The target is an Lrp/AsnC family transcriptional regulator from Rhizobiaceae, possibly a single domain of it. The binder is a nanobody of 119 residues. All structures and binding effects described here were computed, with none measured in the laboratory.

Target sequence: MICVFVQLQCRPGTAYDVADRLYEREICSELYSTSGEFDLMAKIYMPEGTDVGHFINNKVLDIDGIVRSLTTMTFKAF

Starting nanobody: QVQLQESGGGLVQSGGSLRLSCAASRNLSNMVKMGWYRQAPGNQRELVASIEQSGSVTYVDSVKGRFTISRDIAENTVYLQMNSLNPEDTAVYYCKGLFADGSLILPYWGKGTQVTVSS

Co-folded model of the target and the binder:
Amino acid sequence: MICVFVQLQCRPGTAYDVADRLYEREICSELYSTSGEFDLMAKIYMPEGTDVGHFINNKVLDIDGIVRSLTTMTFKAF
Amino acid sequence: QVQLQESGGGLVQSGGSLRLSCAASRNLSNMVKMGWYRQAPGNQRELVASIEQSGSVTYVDSVKGRFTISRDIAENTVYLQMNSLNPEDTAVYYCKGLFADGSLILPYWGKGTQVTVSS
Repeated sequence: MICVFVQLQCRPGTAYDVADRLYEREICSELYSTSGEFDLMAKIYMPEGTDVGHFINNKVLDIDGIVRSLTTMTFKAF
Repeated sequence: QVQLQESGGGLVQSGGSLRLSCAASRNLSNMVKMGWYRQAPGNQRELVASIEQSGSVTYVDSVKGRFTISRDIAENTVYLQMNSLNPEDTAVYYCKGLFADGSLILPYWGKGTQVTVSS
């Protein structure tokens, strides 16, 4: 499994609708409300060999309410 | 962890009314959003109505004007008043909640309550 973190900036008033959609799609293992430039942080697992960019674009970014995102890739745990 | 318990389902004649209740095991002050979903046999579960912490409500078009979602913070309970029921409303109705545990947003589902509308 690969693990990525996706930070999401949402239009005002939409963050919880976006959170609800993310859980309905069963793609995030953890979801956090955050402050600053971004409103949500999602921890997402996907199979080895997955095209991360296509996965995020197809499973996350088409949710209504998302203004922009930042994906952080992870490496082997220390 | 939050437990959600639905009640108020049953058999009703077309044109009738039912009120569903969803009692939460935790204070609704940690509730971010709660809603009612329904699933008819052979269909996918669909949103019916939702209410946010602010009190803002949303309805699917097919129930607008007939169903009303509300909450009683003192009773830790969310309600769905269903009026002018028709056989197409027959389904298992589920309560769903998003609750905050610190910064973590967590989803919870109830077990469901059957609503059957006879012609």

The site comprised the target's loop residue G13, a helical face (Y16, D17, A19, D20, R21, Y23, E24) and strand residues S29 to S33 and L40. Numbering is sequential along each chain and follows no antibody scheme. Replacements always refer to the binder, and each variant was built on, and compared with, the running best.

## Variant 1: E52→R + L98→Y

E52 lay in CDR2 and L98 in CDR3. The starting design could not be placed reliably on the target, so neither had known partners. The variant ranked worse and was dropped. Its position was equally uncertain, leaving no contacts to explain the result.

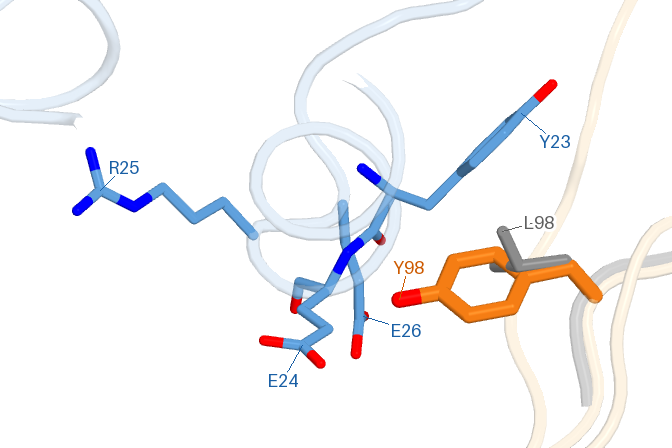
L98→Y near target Y23, E24, R25 and E26, with the old binder overlaid on the new pose; in close-ups the old side chain is gray, the new one orange and the target blue. These views use one predicted model apiece and draw its polar contacts as dashes; the discussion ignores those that don't recur across predictions.

## Variant 2: E52→Q

Position 52, still without known partners, was changed alone. Predicted affinity increased, and this became the running best. Q52 hydrogen-bonded to target D17. Exchanging a carboxylate for an amide probably removed repulsion from this aspartate while supplying a hydrogen-bond donor.

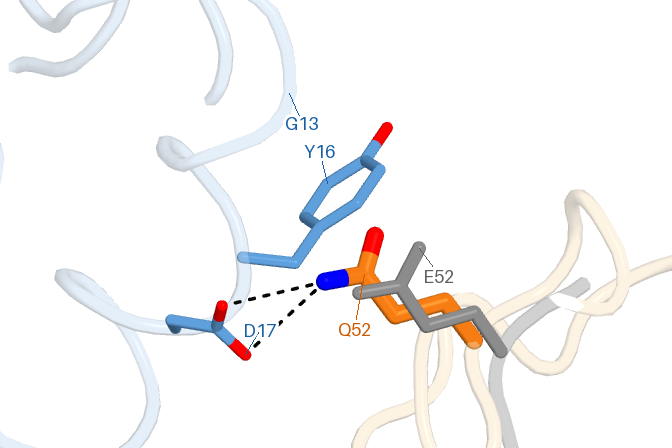
E52→Q beside target G13, Y16 and D17.

## Variant 3: K96→Y + P107→M

In CDR3, K96 lay against target D20 and formed a salt bridge with it, while P107 rested on target Y23. The pair was computed to be strongly unfavorable. No reliable binding mode remained. Losing either the charge pair or proline's rigidity could have been responsible.

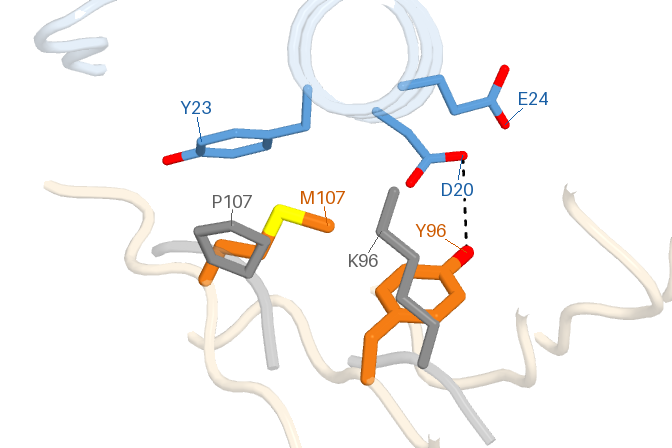
K96→Y + P107→M with target D20, Y23 and E24.

## Variant 4: I105→T

I105 of CDR3 contacted target Y16 and S33, and its backbone hydrogen-bonded to target Y23 and the main chain of L31. This variant ranked far worse. Its placement became uncertain, suggesting that the smaller, polar threonine provided too little hydrophobic surface to seat the loop.

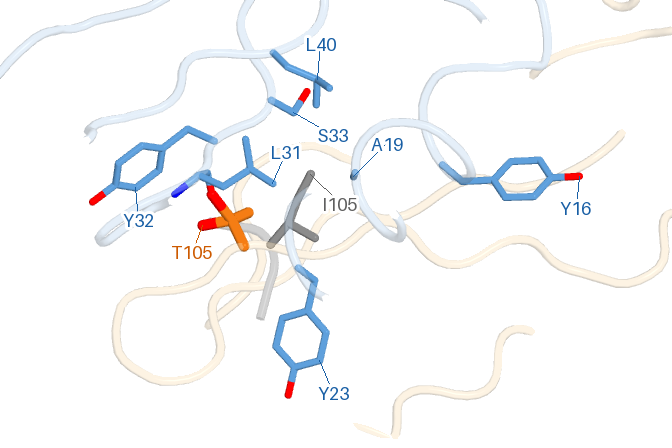
I105→T among target Y16, A19, Y23, L31, Y32, S33 and L40.

## Variant 5: L98→K

L98 sat against A19 and D20 on the target helix. Predicted affinity decreased sharply, and the model could no longer settle on a pose. Although acidic residues were nearby, a charge was probably a poor substitute for leucine's nonpolar contact.

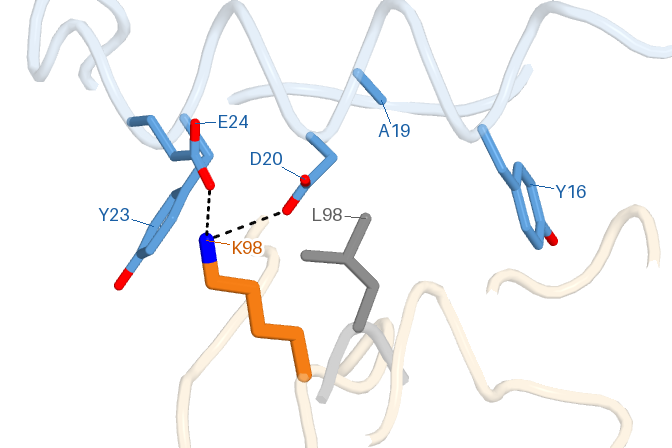
L98→K facing target Y16, A19, D20, Y23 and E24.

## Variant 6: I105→F

The isoleucine touching target Y16 and S33 became an aromatic residue. This was expected to hurt binding considerably. No dependable pose emerged, so the cause was unclear, though a flat ring may have suited the site less well than a branched chain.

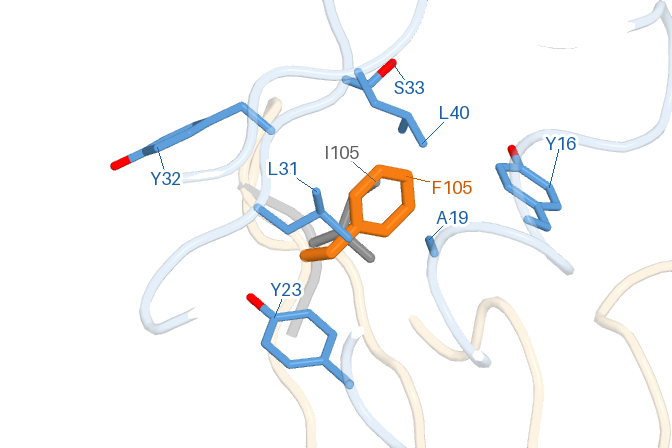
I105→F among target Y16, A19, Y23, L31, Y32, S33 and L40.

## Variant 7: K33→E + L104→E

K33 of CDR1 touched target Y16 and D20 and formed salt bridges with D17 and D20. L104 of CDR3 leaned on target Y32. The combination ranked far worse and could not be positioned with confidence. Added negative charge plausibly clashed with this acidic site, but the two effects could not be separated.

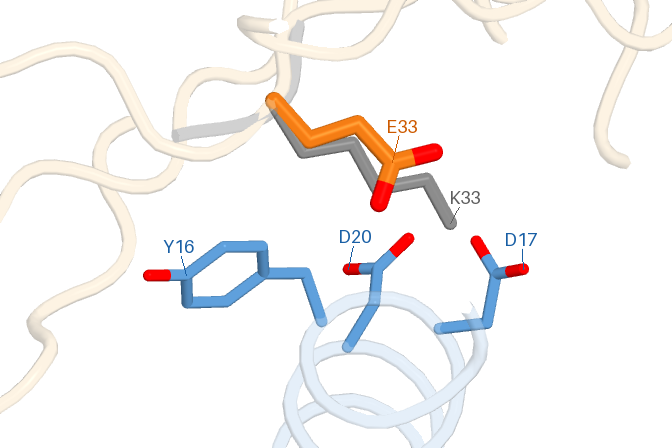
K33→E near target Y16, D17 and D20, overlaid on the earlier design's pose.

## Variant 8: Q53→D + A100→L

Neither Q53 in CDR2 nor A100 in CDR3 had a consistent target partner. Together the replacements were computed to be favorable, and both entered the running best. D53 grazed target Y16, L100 grazed Y16 and S33, and the binder's I105 gained contact with target Y32. A snugger fit may explain the gain, which neither replacement could claim alone.

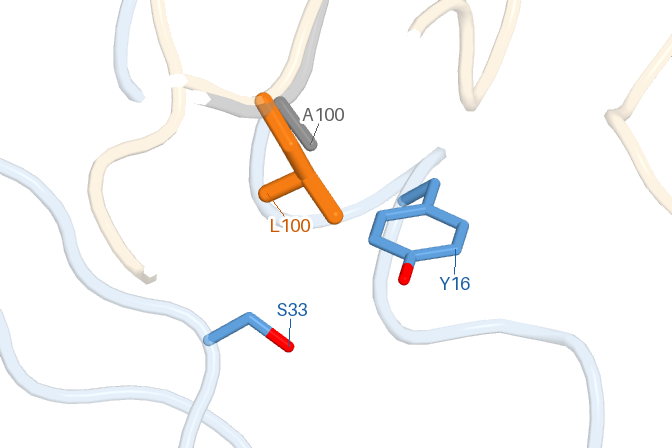
A100→L beside target Y16 and S33.

## Variant 9: L98→Y + P107→N

L98 contacted target A19 and D20, and P107 contacted target Y23. Predicted affinity decreased greatly, and the binding mode became uncertain. Both replacements put polar groups where nonpolar side chains had met the helix, so either may have disturbed the fit.

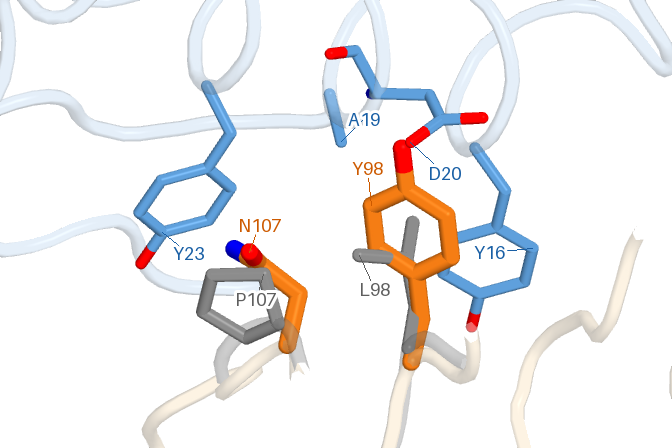
L98→Y + P107→N near target Y16, A19, D20 and Y23, overlaid on the earlier design's pose.

## Variant 10: L100→F

L100 made only light contact with target Y16 and S33. Enlarging it was expected to hurt substantially. F100 pressed more fully against both, but the binder's K33 lost contact with target Y16, and I105 lost Y16 and L31. The ring apparently gained its contacts at its neighbors' expense.

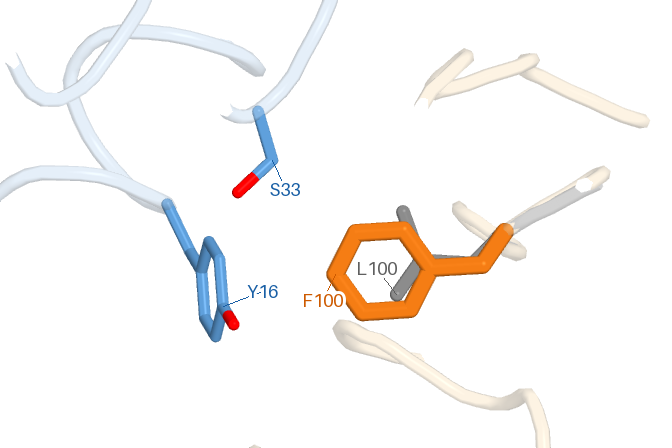
L100→F beside target Y16 and S33.

## Variant 11: K96→V + S103→R

K96 formed its salt bridge with target D20, while S103 of CDR3 shared a main-chain hydrogen bond with target S33. The variant ranked far worse, with no trustworthy pose. As in variant 3, removing the lysine was a plausible cause, though the bulky arginine might also have disrupted the backbone pairing.

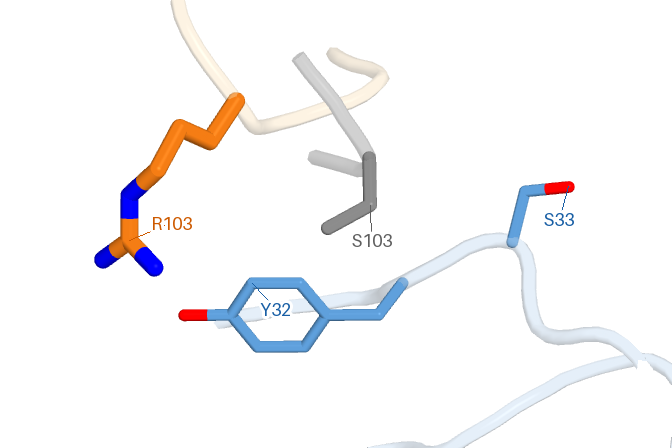
S103→R near target Y32 and S33, overlaid on the earlier design's pose.

## Variant 12: I105→F + L106→F

I105 now contacted target Y16, L31, Y32 and S33, alongside its backbone hydrogen bonds, and L106 brushed target Y23. The pair was computed to be highly unfavorable.

F105 kept those interactions and also reached target A19, Y23 and L40, while F106 had no lasting partner. Among other shifts, the binder's L98 traded target A19 for Y23. These contacts did not explain the decline, but phenylalanine at 105 had now fared poorly both alone and in combination.

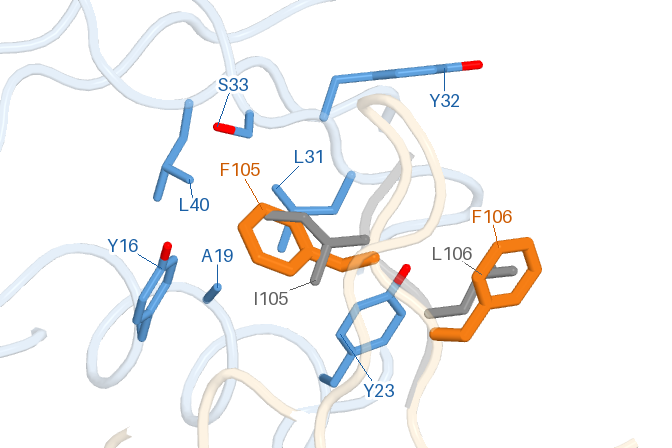
I105→F + L106→F with target Y16, A19, Y23, L31, Y32, S33 and L40.

## Variant 13: V32→A

The binder's V32, in CDR1, lay against target Y16. Shortening it was expected to help, and the variant became the running best. A32 still touched Y16, so the contacts offered no clear reason, although a methyl group may have fitted more easily beside the ring.

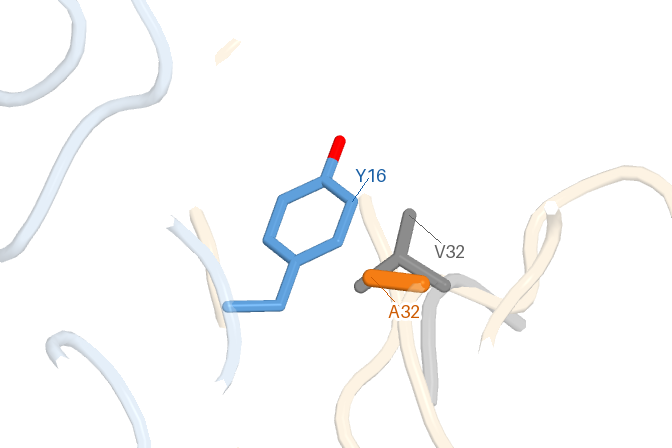
V32→A against target Y16.

## Variant 14: S103→D

S103 paired through its backbone with target S33. The variant ranked worse, although D103 preserved that hydrogen bond. The cost presumably came from the side chain, perhaps from bringing another carboxylate toward an acidic site.

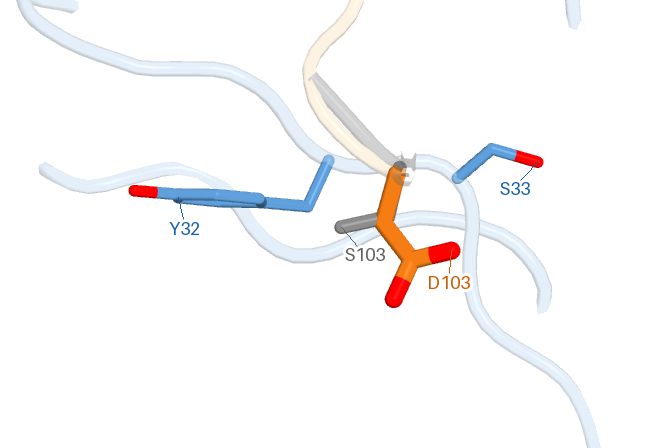
S103→D beside target Y32 and S33.

## Variant 15: K33→R + P107→V

K33 touched target Y16 and formed salt bridges with D17 and D20, while P107 rested on target Y23. Predicted affinity decreased steeply. Yet R33 kept these interactions and lay closer against D20, and V107 still met Y23. The contacts did not account for the loss, though arginine's bulk or a less rigid CDR3 might have contributed.

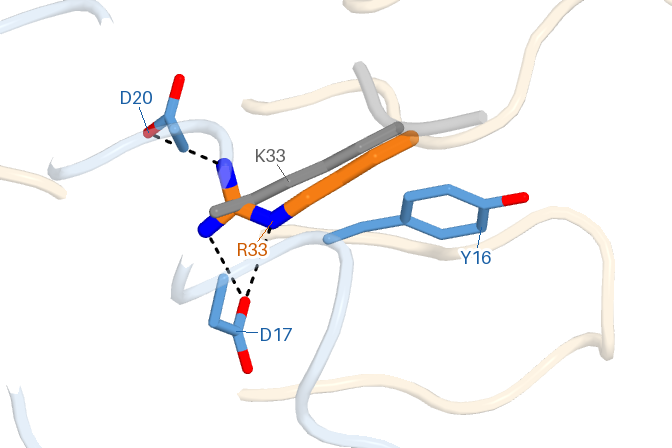
K33→R with target Y16, D17 and D20.

## Variant 16: K33→L + L104→R

K33 had the same partners, target Y16, D17 and D20, and L104 contacted target Y32. Predicted affinity increased, and both replacements joined the running best.

L33 gave up the salt bridges and nestled against target Y16 and D20. R104 lay along target E30 and Y32 and hydrogen-bonded to the backbone of S29. The binder's D53 also settled against target Y16, and L98 reached Y23. The salt bridges at 33 thus appeared dispensable in this combination, perhaps offset by closer packing and a positive charge near E30.

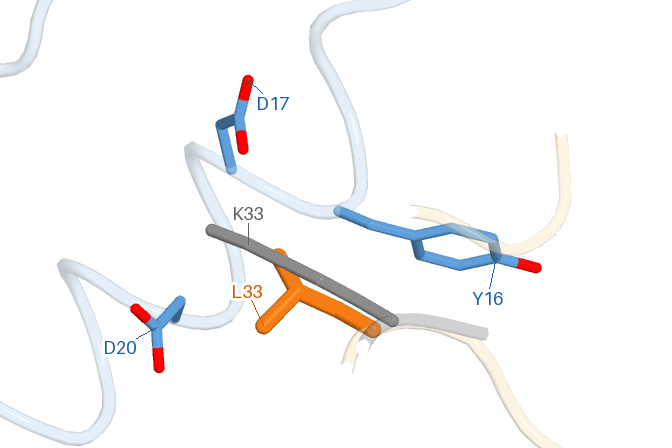
K33→L with target Y16, D17 and D20.

## Variant 17: L100→F + R104→L

L100 skimmed target Y16 and S33, while R104 engaged target S29, E30 and Y32. The pair was computed to be unfavorable. F100 lay against Y16, and L104 still touched E30 and Y32 but lacked the hydrogen bond to S29. The binder's L98 also lost target Y23. Because phenylalanine at 100 had already been unfavorable alone, this did not isolate the arginine's value.

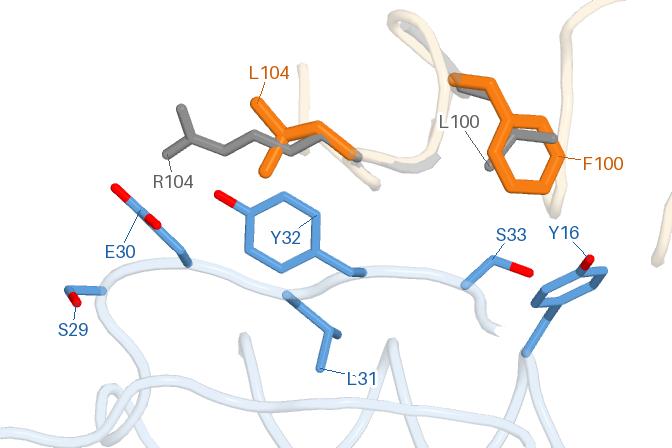
L100→F + R104→L with target Y16, S29, E30, L31, Y32 and S33.

## Variant 18: L100→V

The leucine lightly touching target Y16 and S33 was shortened. The variant ranked worse. V100 still brushed Y16 but no longer reached S33. Taken with the phenylalanine results, this suggested that leucine was long enough to span the gap without crowding its neighbors.

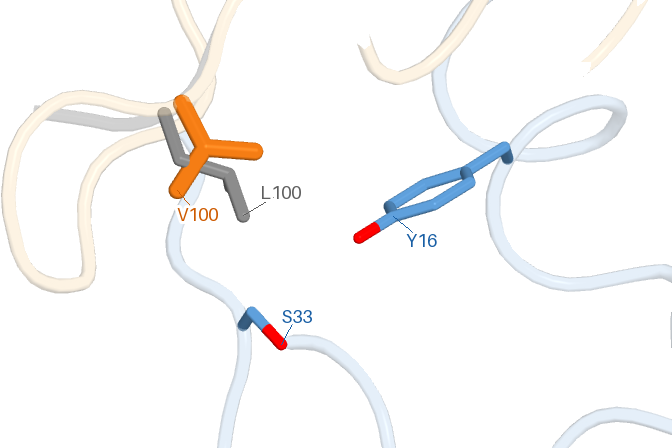
L100→V beside target Y16 and S33.

## What the predictions favor

The best design overall was variant 16, carrying V32→A + K33→L + E52→Q + Q53→D + A100→L + L104→R. It ranked far better than the start, and its interface was predicted with confidence.

Final nanobody: QVQLQESGGGLVQSGGSLRLSCAASRNLSNMALMGWYRQAPGNQRELVASIQDSGSVTYVDSVKGRFTISRDIAENTVYLQMNSLNPEDTAVYYCKGLFLDGSRILPYWGKGTQVTVSS

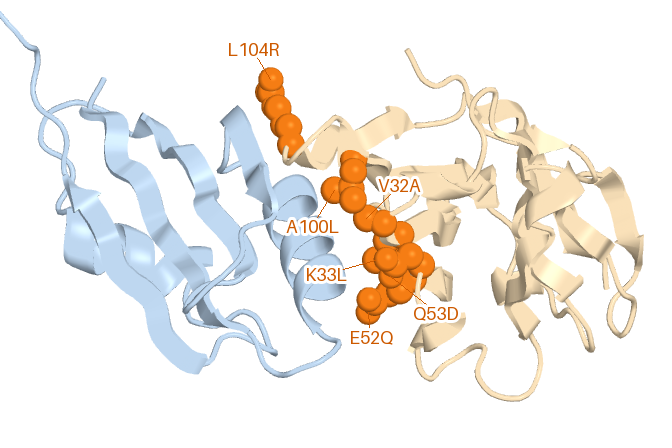
The whole final complex, with the target pale blue, the binder pale orange and side chains that differ from the start as orange spheres.

Along the target strand, the predictions favored CDR3 backbone pairing from S103 and I105 to target S33 and L31. Isoleucine was preferred at 105, and serine over aspartate at 103. R104 suited target S29, E30 and Y32, although it was introduced together with L33.

Around target Y16, they favored modest aliphatic side chains: the binder's A32, L33 and L100. Nonpolar L98 and P107 covered the helix near target A19 and Y23.

The target's acidic residues were best met by donors and positive charges. The binder's Q52 hydrogen-bonded to target D17 and the G13 backbone, and K96 formed salt bridges with target D20 and E24. The untested framework residues Y37, R45 and W109 also met target E24, with R45 forming a salt bridge and Y37 hydrogen-bonding to D20. Support for K96 and P107 came only from paired replacements.

The predictions argued against acids at 52 and 103, and possibly at 33 and 104, although D53 was accommodated. They also argued against lysine at 98, threonine at 105, valine at 100 and phenylalanine at 100 or 105, even where the ring added contacts.